Scientist: The target is an excinuclease ATPase subunit from Acinetobacter, possibly a single domain of it: MMSFNNIFAATVFSLCGIASVQAADQMYDFNFQDAVNRAVADGVLDGSVKFYLAGTKSGGKVIQKDLVTNKKTNGFAKSAESSCDHVLRSALIQFQNTAKANGANAVTNVVSFYKSNEKRSTTTYQCAKGTALAGVALKGNLVKF

The starting minibinder is: DLDRLYRVLRRFFRRIEGRGLDDDFDRDFLRSFLNDFRRNMRNRRDIRRLYREFRFFFDDDQFRYFLFLLRRAAQ

The two are predicted to dock like this:
């Protein structure tokens, strides 16, 4: 546990370049397809809308470009794995509902978009986890195949 | 004063939810978060950590509103 006085030892931390890292805030990468599959298996998603990370699916009619979802959940006394899985489900539910309302059956070109910082991966999504909160932000295109 | 902070948090989250901001929480978030806050926050160091976390997780307008509520509760 760092006290206020430990800030003055910043010479060592500035050399590492990680002085901006807060003890409560960490970024994690988790498997995206595993999380989607679990959400469908648990009935949280109905399977009518398919989700594709950037670089993994092309084509279709673009209905809406660059749709953003930004979700947070309770992170108290929870692992990053558990809270991030929960908050990802909230983001995917919003995408599913929006896609269905707009005649889309897929969300493609999905990237992590936390605080407007795009991170592309063909396998993972990014989640922020602190002591009290966990959050996921995604950007993707609503598409009809 | 943890009771004052509890009421600030409740008002903050209700305002965010009611305004349709980009931050969306699940249906049970507010209750579960406030209950866990009571169980987990014990001292000023924990409060300072929460303050830094909120600055990280919320945008400038949301965080400014949070600060406004904190100032009012401290009076």
């Amino acid at each position: 546990m760092m006290s206020f006085n430990n800030i003055f030892a910043a010479t060592v931390f500035s050399l590492c370049g990680i002085a901006s890292v807060q003890a409560a805030d960490q970024m994690y990468d988790f498997n995206f397809q595993d999380a989607v599959n679990r959400a469908v298996a648990d009935g949280v998603l109905d399977g009518s809308v398919k989700f594709y990370l950037a670089g993994t699916k092309s084509g279709g009619k673009v209905i809406q470009k660059d749709l953003v979802t930004n979700k947070k959940t309770n992170g108290f006394a929870k692992s990053a794995e558990s809270s991030c899985d929960h908050v990802l489900r909230s983001a995917l539910i919003q995408f599913q509902n929006t896609a269905k309302a707009n005649g889309a059956n897929a969300v493609t070109n999905v990237v992590s978009f936390y605080k407007s910082n795009e991170k592309r991966s063909t396998t993972t999504y990014q989640c922020a986890k602190g002591t009290a909160l966990a959050g996921v932000a995604l950007k993707g295109n609503l598409v009809k195949f | 004063d943890l009771d004052r902070l509890y009421r600030v948090l409740r008002r903050f989250f209700r305002r965010i939810e009611g305004r349709g901001l980009d931050d969306d929480f699940d249906r049970d978030f507010l209750r579960s978060f406030l209950n866990d806050f009571r169980r987990n926050m014990r001292n000023r160091r924990d409060i300072r950590r929460l303050y830094r976390e909120f600055r990280f997780f919320f945008d400038d307008d949301q965080f400014r509103y949070f600060l406004f509520l904190l100032r009012r509760a401290a009076q």

Colleague: All structures and binding effects here are computed predictions, and none is measured.

Scientist: What happens with F33Y and F57V?

Colleague: That candidate ranks worse. Binder Y33 keeps its contacts and adds a hydrogen bond to the backbone of target A132. But F57 lies against target K72, Y114, A128, K129, L133 and A134, whereas valine retains only K72, plus a backbone bond to Y114. The binder shifts, and the lost ring is a plausible cause.

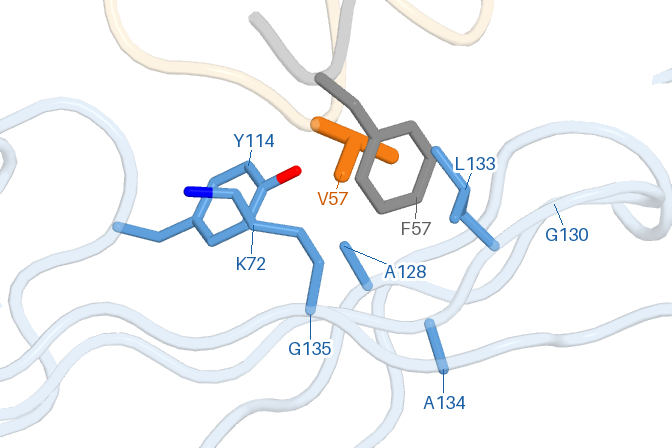
F57V near target K72, Y114 and L133, with the old side chain gray, the new one orange and target residues blue. Each close-up shows one of several predicted models, with close polar atoms joined by dashes; some don't hold up in repeat predictions, and the text doesn't count them.

Scientist: How about R52N with F54Y?

Colleague: It underperforms badly in silico, yielding no reliable complex. Binder R52 only grazes target Q22 and D25, while F54 rests against target L133. A hydroxyl may suit that greasy contact poorly, though either swap could be responsible.

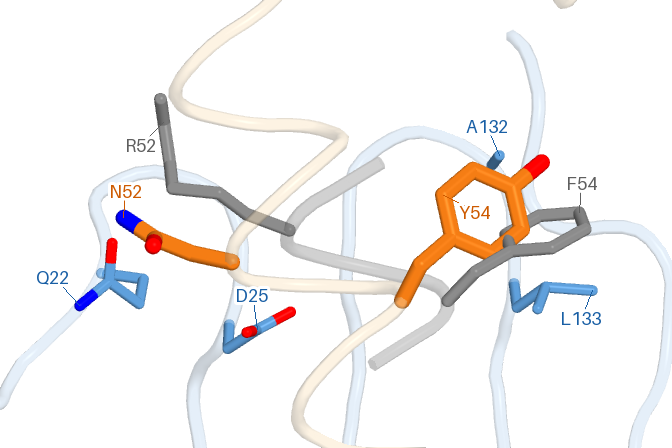
F54Y and R52N, overlaid on the earlier pose, near target Q22, D25 and L133.

Scientist: And F29T with E53F?

Colleague: The pair is predicted to be very damaging, and the binder cannot be placed with confidence. Its F29 ordinarily covers target T73, N74 and L133, and its E53 hydrogen-bonds to the backbone of target T131, A132 and L133. Threonine offers less surface, and a phenyl ring cannot make those bonds.

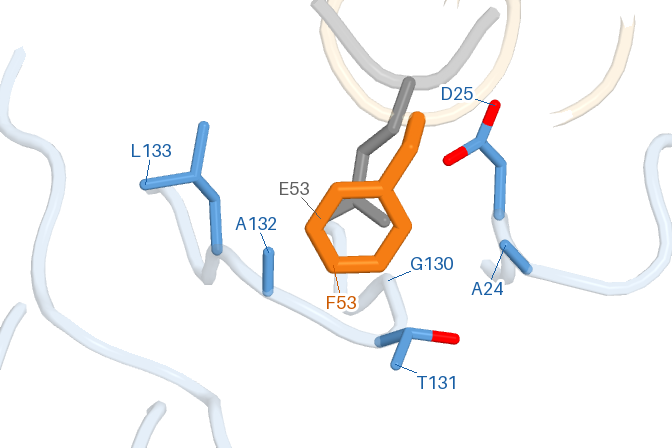
E53F, overlaid on the earlier pose, beside target G130 through L133.

Scientist: What does D36I do?

Colleague: It ranks far worse, with no dependable pose. Binder D36, in the second helix, hydrogen-bonds to target N74 and leans on F76. Isoleucine cannot supply that bond, which suggests polarity matters here even beside an aromatic ring.

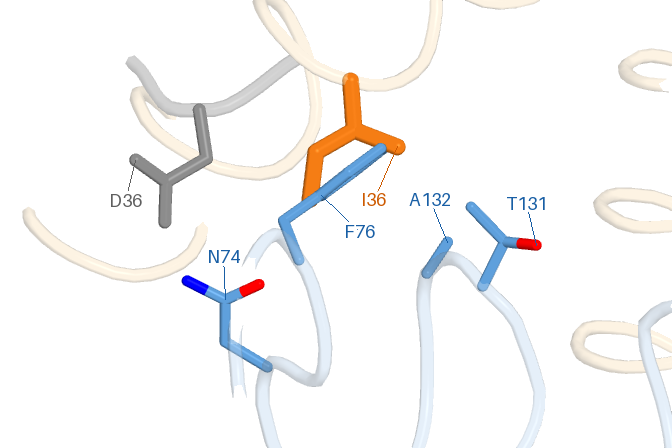
D36I, overlaid on the earlier pose, near target N74 and F76.

Scientist: Where do S32D and R52Q land?

Colleague: They give a better predicted binder, which becomes the incumbent. Binder S32 hydrogen-bonds to target N74, while D32 merely brushes it, and Q52 just skims target V21. Binder F57 gains contact with target D25, but salt bridges to target K71 and K72 disappear. These contacts don't explain the gain.

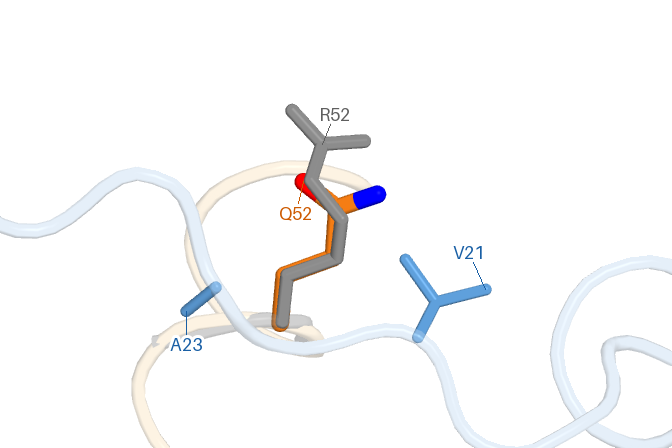
R52Q near target V21 and A23, with the old binder overlaid on the new pose.

Scientist: What about E53D and D61R?

Colleague: They are predicted to be tolerated, ranking about level, so the incumbent stays. Though shorter, binder D53 keeps the hydrogen bonds to the backbone of target T131, A132 and L133. Binder position 61, in the fourth helix, makes no lasting contact either way.

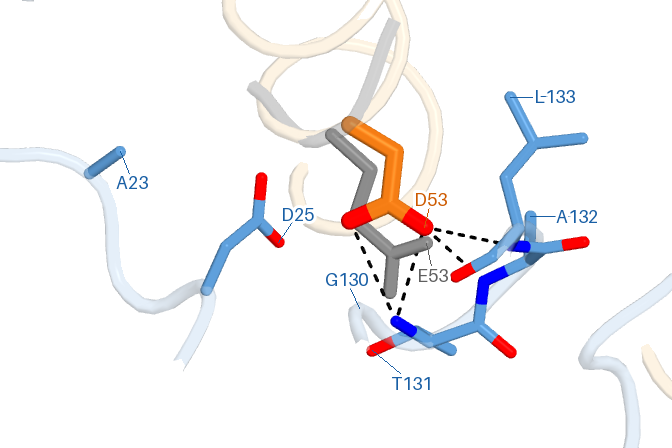
E53D beside target D25 and G130 through L133.

Scientist: How do D1F and E53N fare?

Colleague: Together they are expected to reduce affinity sharply. Binder F1 reaches target F8 as well as F4, but N53 loses the backbone bonds and hardly meets that loop. Since aspartate is similar in size and holds on, I infer that the loop's backbone amides prefer a negatively charged partner.

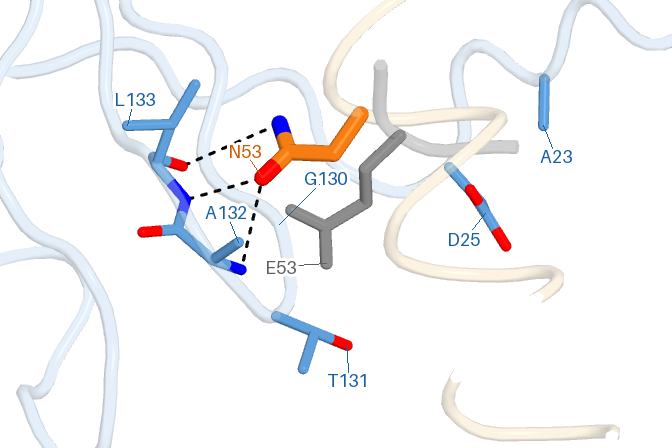
E53N beside target G130, T131, A132 and L133.

Scientist: And D23W with F33H?

Colleague: That is a much poorer predicted binder, without a credible pose. Binder D23 has only glancing contact with target K71, whereas F33 nestles among target N74, F76, A132 and L133. Smaller, more polar histidine may fill that site poorly, but the bulky tryptophan could also contribute.

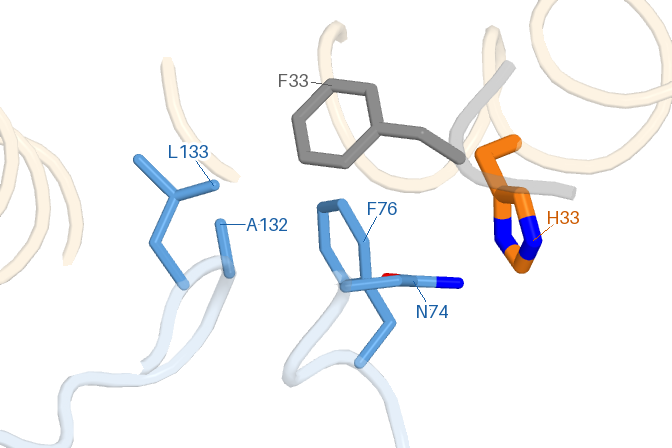
F33H, overlaid on the earlier pose, among target N74, F76, A132 and L133.

Scientist: What comes of Q52R with E53D?

Colleague: The ranking hardly moves, and neither swap is kept. Binder R52 forms a salt bridge with target D25, and D53 again preserves the backbone bonds. Binder D26 gains hydrogen bonds to target T73, H86 and S90, while F57 loses target D25. Extra polar contacts bring no net predicted benefit here.

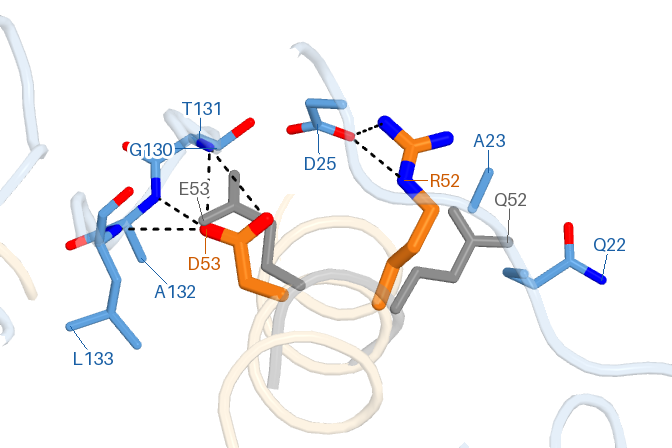
E53D and Q52R near target D25 and G130 through L133.

Scientist: How about E53L and Q75Y?

Colleague: The candidate ranks far worse, and its placement is uncertain. Binder Q75, at the chain's end, has no persistent target contact, so suspicion falls on L53, whose side chain cannot accept hydrogen bonds from the target loop.

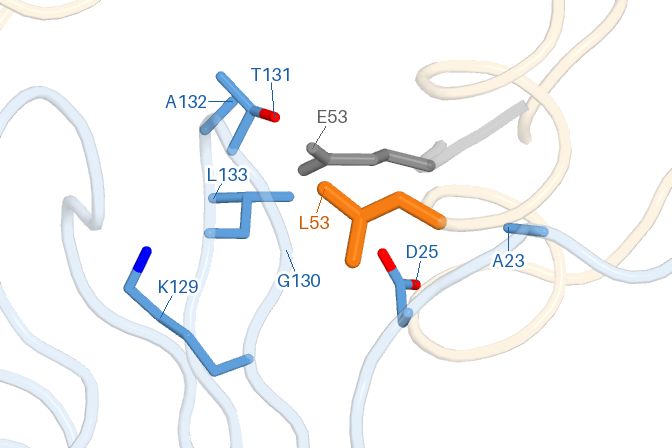
E53L, overlaid on the earlier pose, beside target K129 through L133.

Scientist: What does M41V do?

Colleague: It outperforms the incumbent in silico and replaces it. Both methionine and valine in this binder loop touch target F76. A compact, less flexible side chain may settle against the ring more easily, but the contacts alone show no reason.

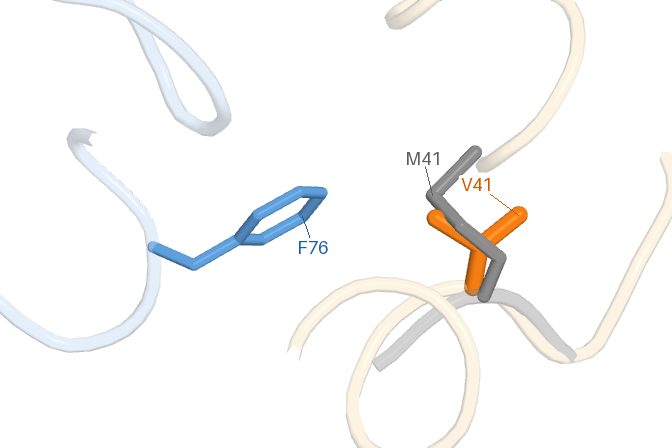
M41V next to target F76.

Scientist: And R45E?

Colleague: It is predicted to be about neutral and isn't adopted. This position in the binder's third helix has no stable contact with the target under either charge.

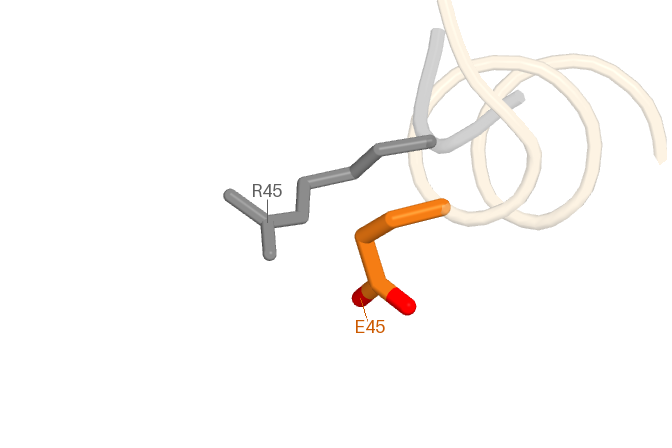
R45E, with no target residue close enough to draw.

Scientist: What about Y51R with F54Y?

Colleague: A large loss of affinity is expected. Binder Y51 lies along target L15 and C16, a hydrophobic contact that arginine abandons. In a shifted pose, Y54 hydrogen-bonds to the backbone of target G130 through L133, while binder E53 loses its bonds to A132 and L133. The new hydroxyl may be competing with the carboxylate for that loop.

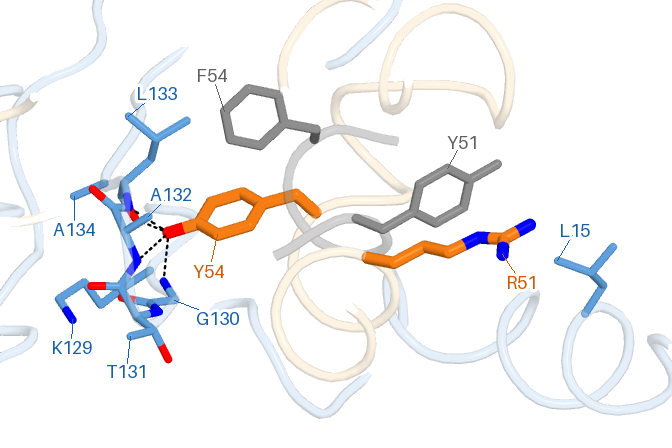
F54Y and Y51R with target L15 and K129 through A134.

Scientist: How do D24N and V41L compare?

Colleague: They underperform in silico. Binder D24 sits lightly against target K71 and K72, and neutral asparagine loses even that. Binder L41 leaves target F76 and only grazes F4. Either loss could matter, despite new contacts elsewhere with target T11 and K115.

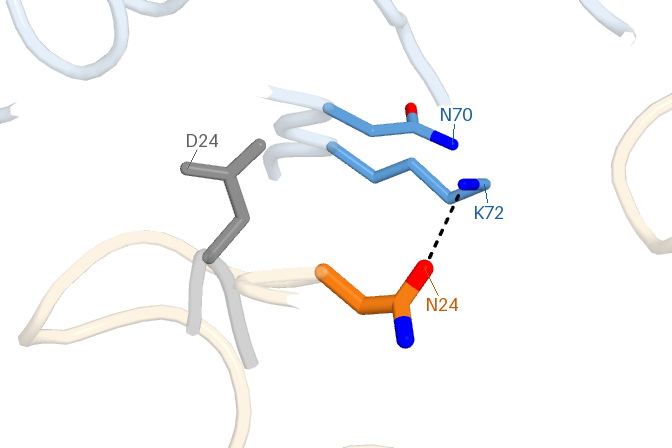
D24N near target N70 and K72, with the old binder overlaid on the new pose.

Scientist: And E53L with F57D?

Colleague: That combination ranks far worse. Binder L53 touches only target T131. Binder D57 gives up the ring's contacts with target K72, A128 and L133 through G135, and instead bonds to the backbone of T131 and A132, near the like-charged target D25. The binder moves, and its D36 and V41 leave target F76. The loop seems to attract a carboxylate even when the rest fits poorly.

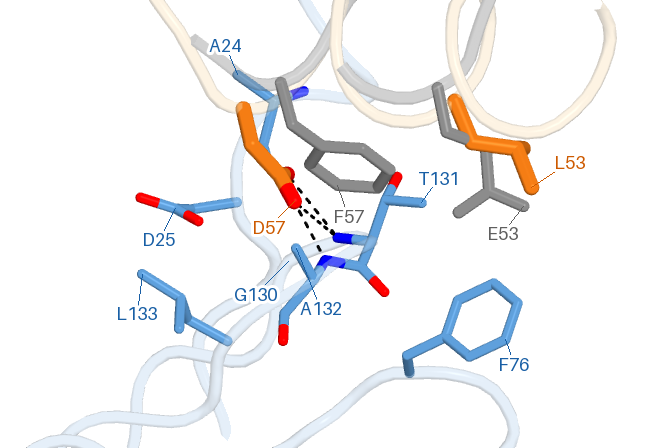
F57D and E53L near target D25 and G130 through L133, with the old binder overlaid on the new pose.

Scientist: What happens with R45E and Q52R?

Colleague: They are predicted to be advantageous, making this the new incumbent. Binder Q52 faintly touches target A23, and neither R52 nor E45 holds any steady target contact. R45E alone is neutral, as is Q52R alongside E53D, so the gain may depend on the pairing. The interface doesn't explain it.

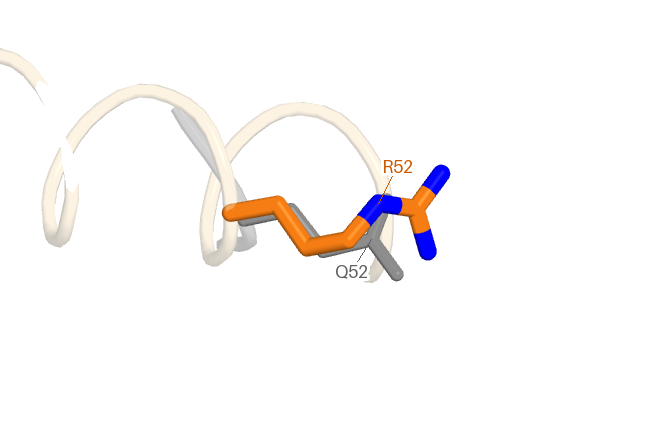
Q52R, with no target residue close enough to draw.

Scientist: Which design is best overall?

Colleague: That one, which ranks far better than the start and has a confidently predicted interface. It carries S32D, M41V and R45E, with position 52 back to arginine: DLDRLYRVLRRFFRRIEGRGLDDDFDRDFLRDFLNDFRRNVRNREDIRRLYREFRFFFDDDQFRYFLFLLRRAAQ

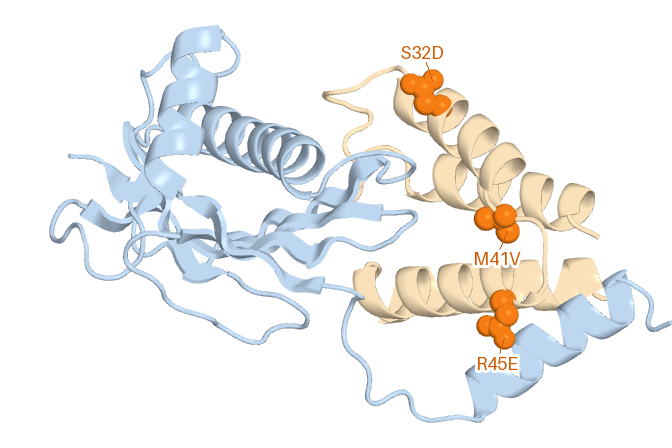
The final complex, with the target pale blue, the binder pale orange and side chains that differ from the start as orange spheres.

Scientist: So what does this target want from a binder?

Colleague: The predictions favor a carboxylate, glutamate or aspartate, at binder position 53, facing the backbone of target T131 through L133. Around it they favor phenylalanines at 29, 33, 54 and 57, with 33, 54 and 57 meeting target L133 and 29 covering T73 and N74. Beside target N74 and F76, they favor aspartate at binder 36 and valine at 41.

In the final model, binder F25 also lies against target V44 and the H86 to I93 helix, F56 against Y114 and A128, F58 against K72 and L133, and Y51 against C16. Binder G20 and D22 form backbone bonds with target K72.

The predictions argue against isoleucine at binder 36, an uncharged residue at 53, tyrosine at 54, and shrinking the rings at 29, 33 or 57. Apart from D36I, those warnings come from paired swaps, so individual blame remains an inference. Charge reversals away from the interface, at binder 45 and 61, appear tolerated.